The target is the RNA polymerase sigma-70 region 4 domain-containing protein from Eubacterium.

Target sequence: MDTKKMFEEYWNNKAKIVLCENLIENRKMDMLPSMTQTLSHAPKGKGNESGVERSVIDRMEDDLIISYTNTMEKAKASITAVDKLLKVLNPKARGIVEERYIEKGTVEEIAEKFDLSVSTVNRTIKNTFETLDRISQYIV

Starting minibinder sequence: MSESMEDVIEAARRRSQALPPEEREEYADGFLEGLEWIAENPPETEEERRQQMAELRAGRFGSLRRAA

Backbone model:
């Protein structure tokens, strides 16, 4: 897996979750008039068969809602994988990668914060992703 | 610093909710394309970072892409 790309996509995936939640909620609101039901009356023995009516409603679930939900699930999995990859790093490497890719700091700001040269910051980042690329299948 | 990515994404959420329903998906796609472009073209200075965040916040995704 290209772990550098996973870190680069972190905020894109966070945004997907937030925006897809909105799109799902808005789609559900747009569907409220179509949710009128007259099929809810069922004999007591058919109470379990209200599940058939609910199953039909669920299977008639809008294709857009299904698509948005799948996008959100993939985004959450990717974010979780990044979080897991961060946890295996030593504190210094983790802090540097978090600052660069999550906090969007410049290399110069990171070098100052960690009291390192710019060269050391760049080398640390490069080595970190090379290591993560080798071990990611055992962690994610 | 004061322009965190979380703040930018929250602003995008609010702007999307303010749009007519038929425009919301296109807005979301544009915002996500802008984020992808920034990830592929990371800022070298704090001022570049601030400008990129301001463009995302303002919904000017075409301006970001034109820089490419």
């Amino acid at each position: 897996m290209d772990t550098k790309k996973m870190f680069e996509e972190y905020w894109n995936n966070k945004a997907k979750i937030v925006l897809c939640e909105n799109l799902i909620e808005n789609r559900k609101m747009d569907m409220l008039p179509s949710m009128t039901q007259t099929l809810s009356h069922a004999p007591k023995g058919k109470g379990n068969e209200s599940g058939v009516e609910r199953s039909v409603i669920d299977r008639m679930e809008d294709d857009l809602i299904i698509s948005y939900t799948n996008t959100m699930e993939k985004a959450k999995a990717s974010i979780t994988a990044v979080d897991k990859l961060l946890k295996v790093l030593n504190p210094k490497a983790r802090g540097i990668v978090e600052e660069r890719y999550i906090e969007k700091g410049t290399v110069e700001e990171i070098a100052e914060k960690f009291d390192l040269s710019v060269s050391t910051v760049n080398r640390t980042i490069k080595n970190t992703f090379e290591t993560l690329d080798r071990i990611s299948q055992y962690i994610v | 610093m004061s322009e965190s990515m979380e703040d930018v994404i929250e602003a995008a959420r609010r702007r999307s909710q303010a749009l007519p329903p038929e425009e919301r998906e296109e807005y979301a796609d544009g915002f996500l394309e802008g984020l992808e472009w920034i990830a592929e073209n990371p800022p070298e200075t704090e001022e570049e970072r601030r400008q990129q965040m301001a463009e995302l916040r303002a919904g000017r995704f075409g301006s970001l892409r034109r820089a490419a």

All structures and outcomes described here are a model's predictions, plausible but untested by experiment.

## Round 1

The starting binder, our first working design, receives Q17E/A39P/Q51E. Its Gln17 rests on target Asn22 and its Ala39 on target Glu8, while its Gln51 has no lasting partner. Predicted binding after these substitutions is greatly reduced.

Binder Glu17 only grazes target Asn22, and Pro39 lets go of target Glu8. Proline lacks a backbone NH and may disturb helix 2, though the effects cannot be separated.

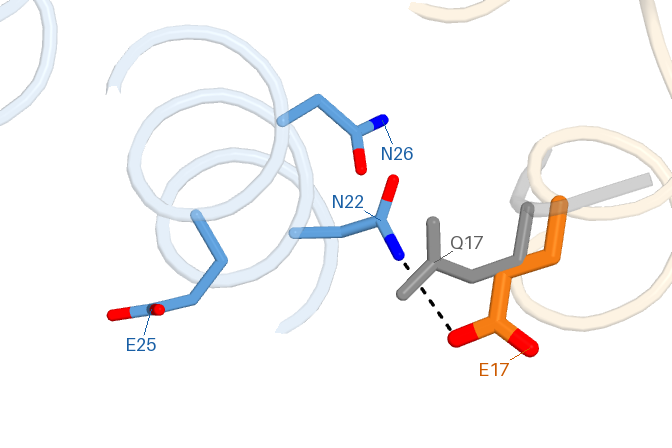
Q17E beside target Asn22, Glu25 and Asn26, with the old side chain gray, the new one orange and target residues blue. Dashes in these pictures mark polar contacts in a single prediction; the text goes by what most predictions agree on, which may be fewer bonds.

## Round 2

In R13D/A28L/E44R, the outgoing Arg13 contacts target Val18 and Asn22, Ala28 lies against target Leu19, and Glu44 brushes target Thr106. The combination is predicted to strongly disfavor complex formation.

No reliable bound arrangement emerges. Aspartate may be too short to cover target Val18, or leucine too bulky for the alanine site.

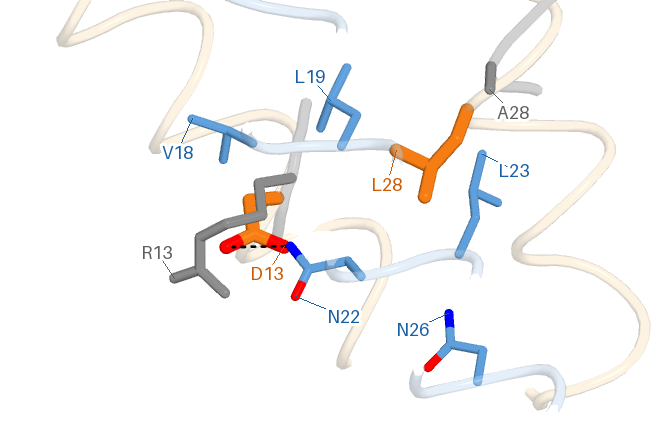
R13D and A28L with target Val18, Leu19, Asn22, Leu23 and Asn26.

## Round 3

A28G/L32R/E44Y changes binder positions 28 and 44 again, along with Leu32, which lies across target Asn12, Ala15 and Lys16. If it is applied, binding is expected to drop sharply.

The binder's placement becomes uncertain. Arg32 could be repelled by target Lys16, and flexible glycine could loosen helix 2.

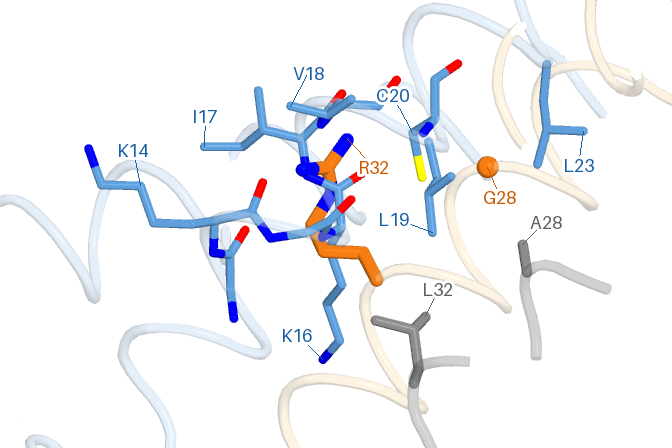
L32R and A28G, overlaid on the earlier design's pose, near target Ala15, Lys16 and Leu19.

## Round 4

I9L/A28Y/T45Q replaces binder Ile9, nestled among target Trp11, Ala15 and Val18; Ala28, against target Leu19; and Thr45, skimming target Thr106. The variant's modelled affinity sinks far below the working design's.

Its contacts cannot be trusted. Tyrosine may crowd target Leu19, but binder position 28 is never changed alone.

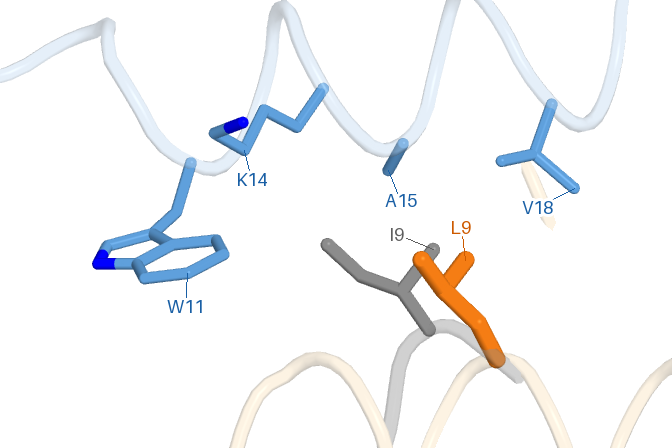
I9L among target Trp11, Lys14, Ala15 and Val18.

## Round 5

M5Q/Q17N/E36D alters binder Met5, on target Trp11 and Lys104; Gln17, on target Asn22; and Glu36, just reaching target Asn12. Computed binding is reduced.

Asn17 hydrogen-bonds to target Asn22 and Asn26, Asp36 forms a salt bridge with target Lys16, and Gln5 keeps methionine's partners. However, binder Arg13 and Arg24 lose their hydrogen bonds, and Ala28 leaves target Leu19. New polar contacts apparently need not repay those they displace.

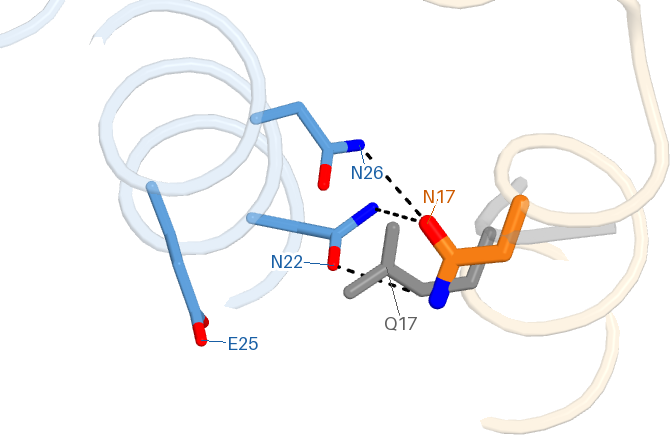
Q17N with target Asn22, Glu25 and Asn26.

## Round 6

Q17L changes only the helix 1 glutamine resting on target Asn22. It is predicted to favor complex formation and enters the working design.

Leu17 has the same partner, so contacts alone do not explain the gain. Leucine may help because it suits helices and has no polar group to strip of water.

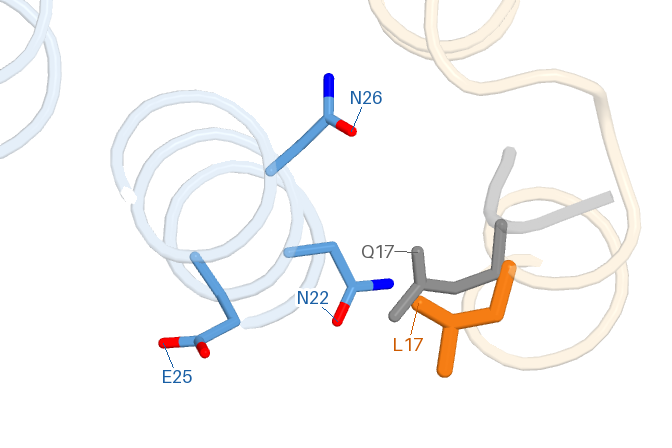
Q17L beside target Asn22, Glu25 and Asn26.

## Round 7

I9F/L17Q/P43E restores glutamine opposite target Asn22. It also replaces binder Ile9, among target Trp11, Lys14, Ala15 and Val18, and Pro43, lightly touching target Arg100 and Thr106. With these changes, binding is expected to fall steeply.

The model finds no convincing complex. Phenylalanine may overfill its site, while the benefit of binder Leu17 is surrendered.

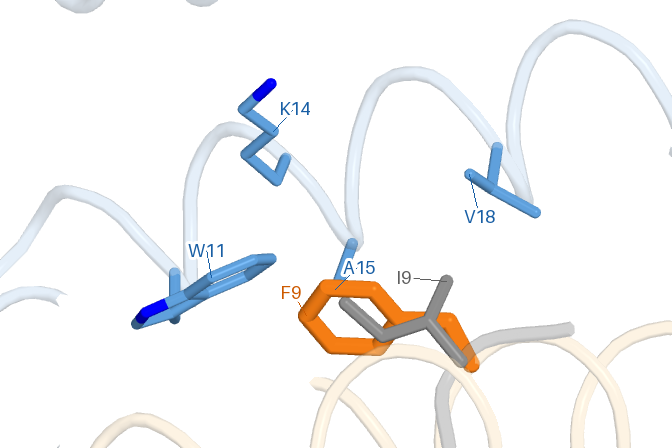
I9F with target Trp11, Lys14, Ala15 and Val18.

## Round 8

In R24E/E36D/R49F, the original Arg24 hydrogen-bonds to target Asn26 and Glu36 grazes target Asn12. Binder Arg49 bonds to the backbone of target Lys104 and pairs with target Glu109. Predicted affinity ends up far below the working design's.

No dependable structure results. Phenylalanine can supply neither arginine's charge nor its hydrogen bonds, which plausibly contributes.

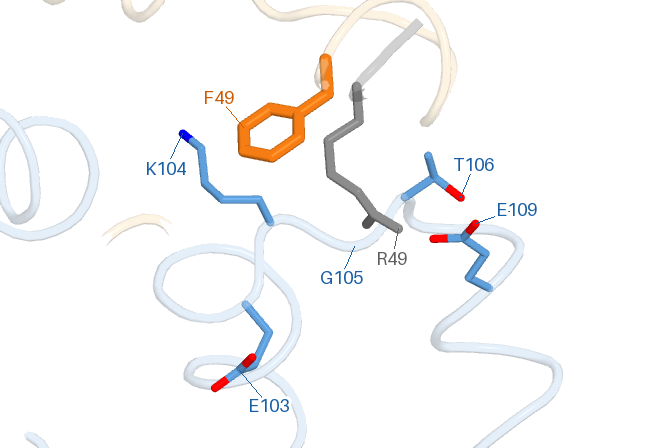
R49F near target Glu103, Lys104, Gly105, Thr106 and Glu109.

## Round 9

E6F/A12Y/P21H replaces binder Glu6, against target Trp11; Ala12, scarcely reaching target Leu19; and Pro21, whose backbone bonds to target Asn26. Predicted binding is improved, and all three substitutions carry forward.

Phe6 covers target Trp11, Ile102 and Glu103. Tyr12 lies over target Ala15 and Val18, hydrogen-bonding to the former's backbone, and His21 bonds to target Asn26. Binder Ser4 and Met5 now engage target Glu103, although some contacts with target Asn22 and Leu19 lapse. The rings probably help by burying more surface.

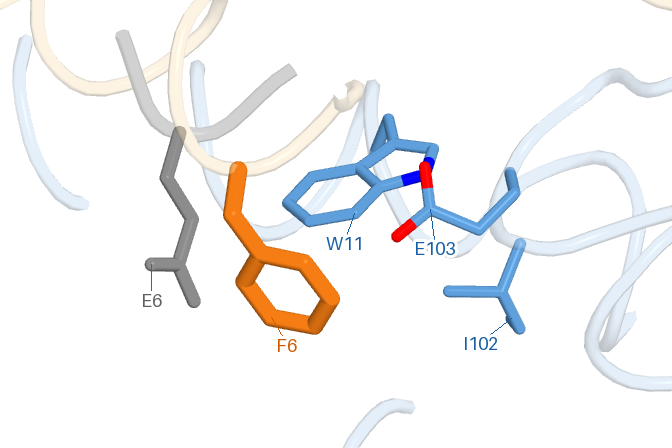
E6F with target Trp11, Ile102 and Glu103.

## Round 10

F6E/I9L/E44Q takes the binder's ring off target Trp11, Ile102 and Glu103. It also changes Ile9, on target Trp11 and Ala15, and Glu44, near target Thr106. In the model, complex formation is about unaffected, so the working design stays.

Glu6 keeps target Trp11 and forms a salt bridge with target Lys14, which Leu9 also reaches. Binder Ser4 loses its bond to target Glu103. Gains and losses may cancel.

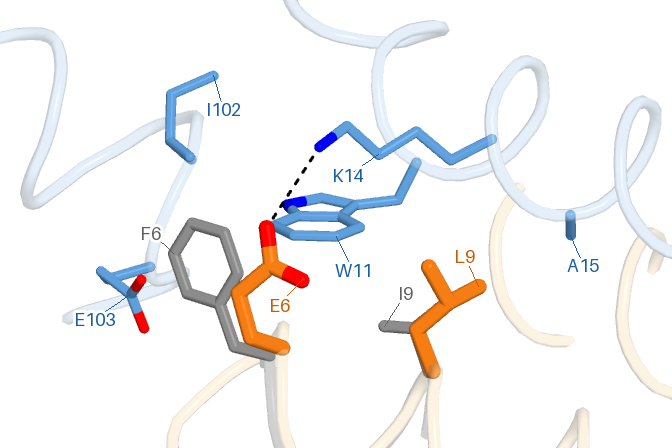
I9L and F6E among target Trp11, Lys14, Ala15, Ile102 and Glu103.

## Round 11

I9L/E36Q/E46P changes binder Ile9, on target Trp11 and Ala15; Glu36, now without a steady partner; and Glu46, close to the like charge of target Glu109. If it is applied, binding is expected to go up, and this becomes the working design.

Leu9 adds target Lys14, while Gln36 grazes target Asn12 and binder Leu35 settles against it. Pro46 touches target Glu109 without carrying a charge. Relief of repulsion is a plausible reason, though it is not isolated.

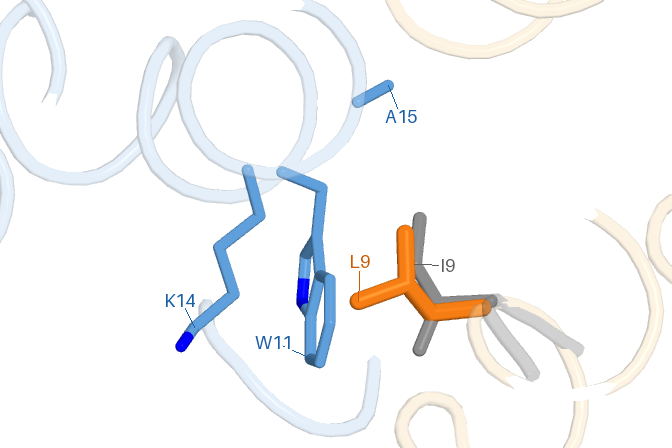
I9L beside target Trp11, Lys14 and Ala15.

## Round 12

L9I/L35M/I38L exchanges the binder's nonpolar residues: Leu9 on target Trp11, Lys14 and Ala15, Leu35 on target Trp11 and Asn12, and Ile38 on target Lys104. Computed affinity drops far beneath the working design's.

The binder cannot be placed reliably. Since all three sites stay hydrophobic, side-chain shape probably matters somewhere among them.

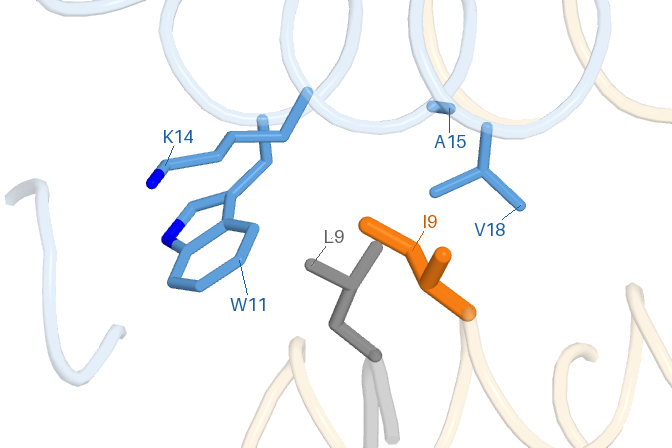
L9I with target Trp11, Lys14, Ala15 and Val18.

## Round 13

L17T/L32Q/I38D replaces binder Leu17, now only brushing target Asn22; Leu32, across target Asn12, Ala15 and Lys16; and Ile38, on target Lys104. Modelled binding is much reduced.

The binder shifts, and its Ser4 and Met5 release target Glu103. Gln32 retains only target Asn12, while Thr17 and Asp38 make slight contact. Lost nonpolar packing is the likely cost.

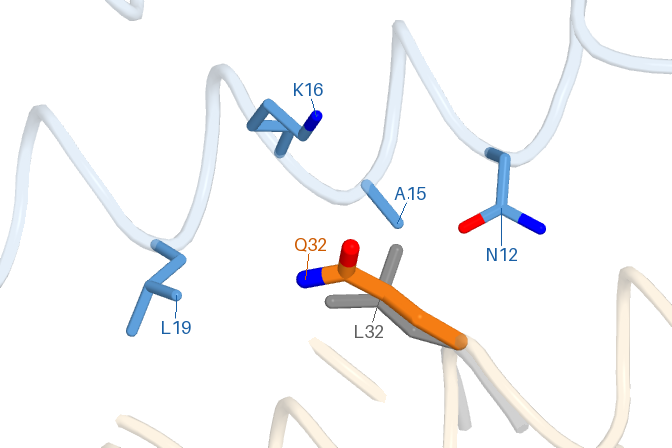
L32Q near target Asn12, Ala15, Lys16 and Leu19.

## Round 14

R13K/E25P/L35Q alters binder Arg13, against target Val18; Glu25, skimming target Leu19 and Leu23; and Leu35, on target Trp11 and Asn12. The set is predicted to heavily disfavor complex formation.

The bound geometry is unresolved. Proline may distort helix 2, and glutamine may cover target Trp11 less well than leucine.

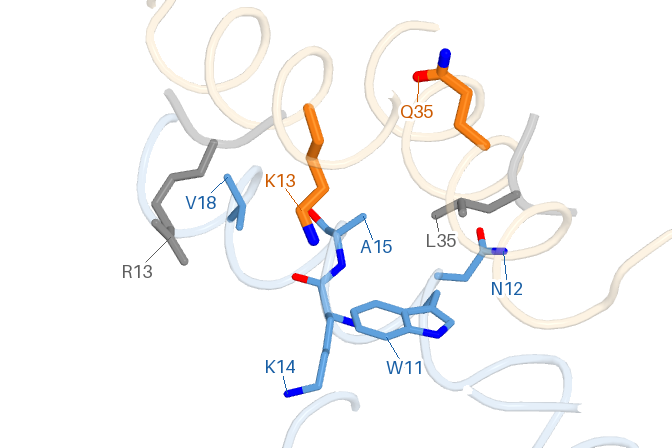
L35Q and R13K, overlaid on the earlier design's pose, with target Trp11, Asn12 and Val18.

## Round 15

E44R reverses the charge of a binder loop residue that only grazes target Thr106 and Glu108. With this substitution, binding is expected to go far down.

Arg44 makes the same faint contacts, but binder Ile38 leaves target Lys104 and Pro43 loses its backbone bond to target Arg100. Although arginine looks attractive near a glutamate, it may rearrange the loop at its neighbors' expense.

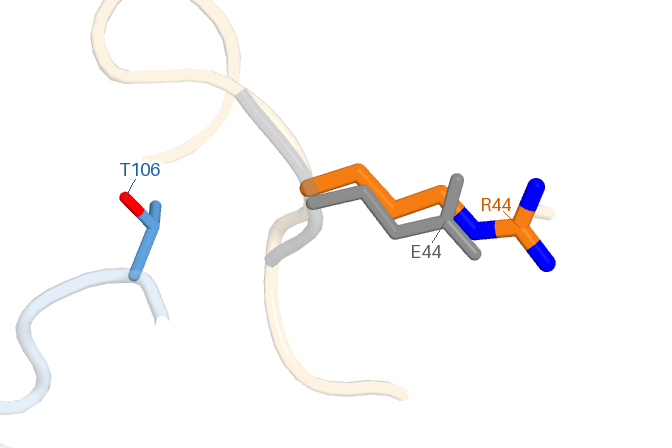
E44R beside target Thr106.

## Round 16

M5K/Y12R/I38L replaces binder Met5, among target Trp11, Glu103 and Lys104; Tyr12, over target Ala15 and Val18; and Ile38, on target Lys104. The variant's predicted affinity falls far short of the working design's.

No credible interface remains to inspect. Burying charges at binder positions 5 and 12 is probably costly.

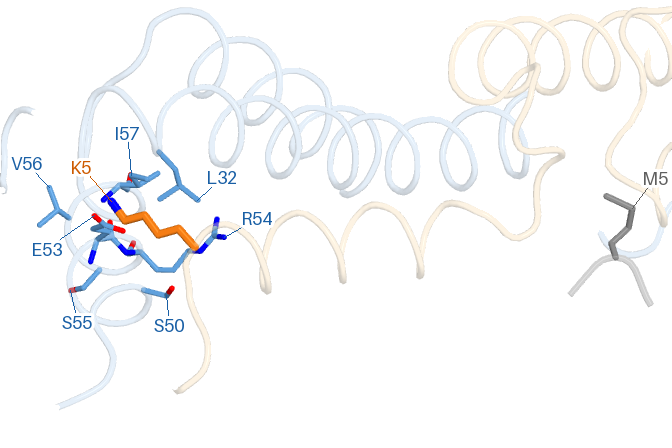
M5K, overlaid on the earlier design's pose, with target residues including Leu32, Glu53, Arg54 and Ile57.

## Round 17

M1Q/I38Q/P43D changes binder Met1, on target Gly105; Ile38, on target Lys104; and Pro43, which rests on target Thr106 and bonds through its backbone to target Arg100. Computed binding is severely reduced.

The model again cannot settle on a placement. Removing proline may slacken the loop, and every replacement is more polar than the original.

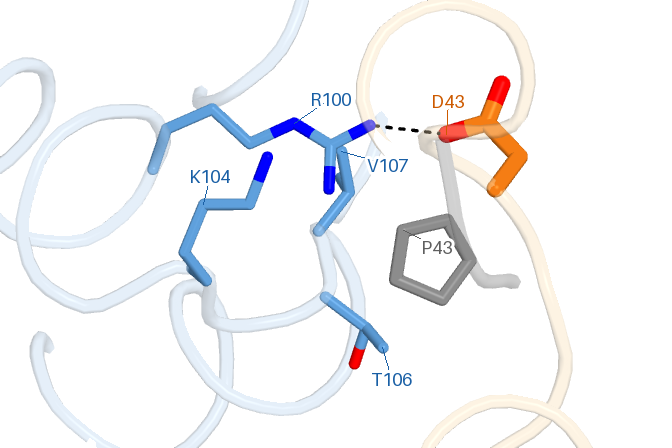
P43D near target Arg100, Lys104, Thr106 and Val107.

## Round 18

I38E alone replaces the helix 2 isoleucine lying against target Lys104. It is predicted to disfavor complex formation strongly.

Glu38 forms a salt bridge with that lysine, and binder Leu9 gains target Val18, yet Ser4 and Met5 lose target Glu103. Lysine has a long nonpolar stem, and covering it seems more useful here than pairing with its charge.

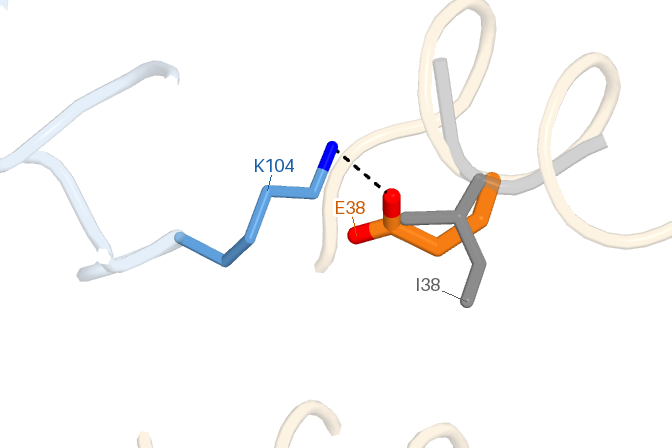
I38E beside target Lys104.

## Round 19

Y12A removes the binder ring that covers target Ala15 and Val18, along with its hydrogen bond to the target backbone. If it is applied, binding is expected to decline sharply.

Ala12 hardly reaches target Leu19. Binder Arg13 and Leu17 regain target Asn22 and His21 bonds to target Asp30, but Ser4 and Met5 release target Glu103. This single substitution isolates the tyrosine's value, which may include seating helix 1.

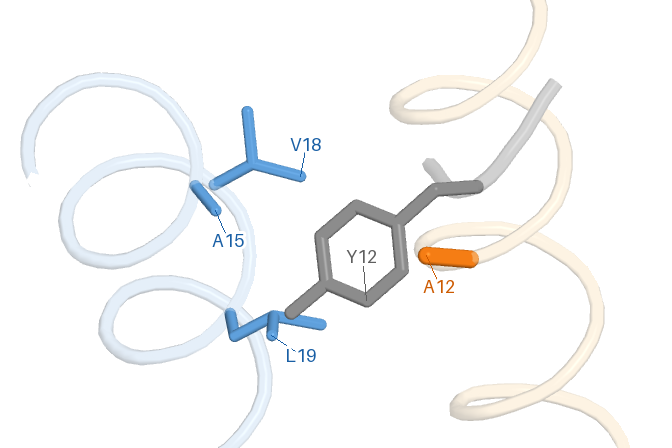
Y12A with target Ala15, Val18 and Leu19.

## What this target wants

The best design comes from round 11. It carries E6F/I9L/A12Y/Q17L/P21H/E36Q/E46P and is predicted to bind far better than the start, through a confidently modelled interface.

Final sequence: MSESMFDVLEAYRRRSLALPHEEREEYADGFLEGLQWIAENPPETPEERRQQMAELRAGRFGSLRRAA

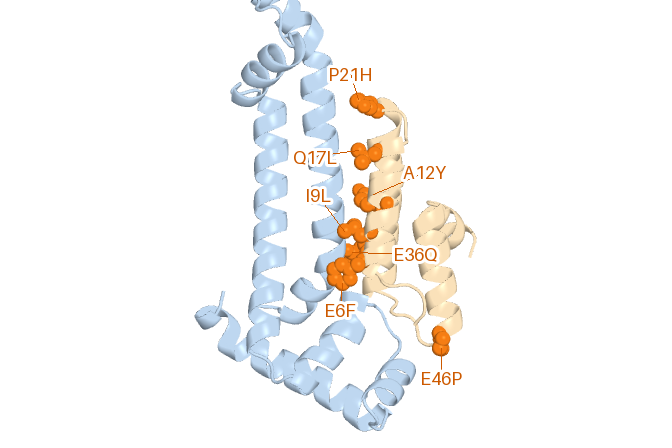
The final complex, with the target pale blue, the binder pale orange and side chains that differ from the start as orange spheres.

The predictions favor nonpolar cover along the target helix from Trp11 to Leu19, supplied by binder Met5, Phe6, Leu9, Ala28, Phe31, Leu32 and Leu35. Single substitutions give the clearest support to binder Tyr12, a hydrogen-bonding aromatic over target Ala15 and Val18, to Ile38 against target Lys104, and to leucine over glutamine at position 17. The case for binder Phe6 or Leu9 individually is weaker.

Around that core, the favored design holds target Glu103 with Ser4, the Met5 backbone and Arg49, target Asn22 with Ser16, and target Asn26 with His21. Its loop keeps Pro43 and Glu44, and uncharged Pro46 faces target Glu109.

The predictions argue against alanine at binder position 12, glutamate at 38 and arginine at 44. Less directly, they discourage resizing Ala28, adding proline to helix 2, and making the core polar, even when a new salt bridge is on offer.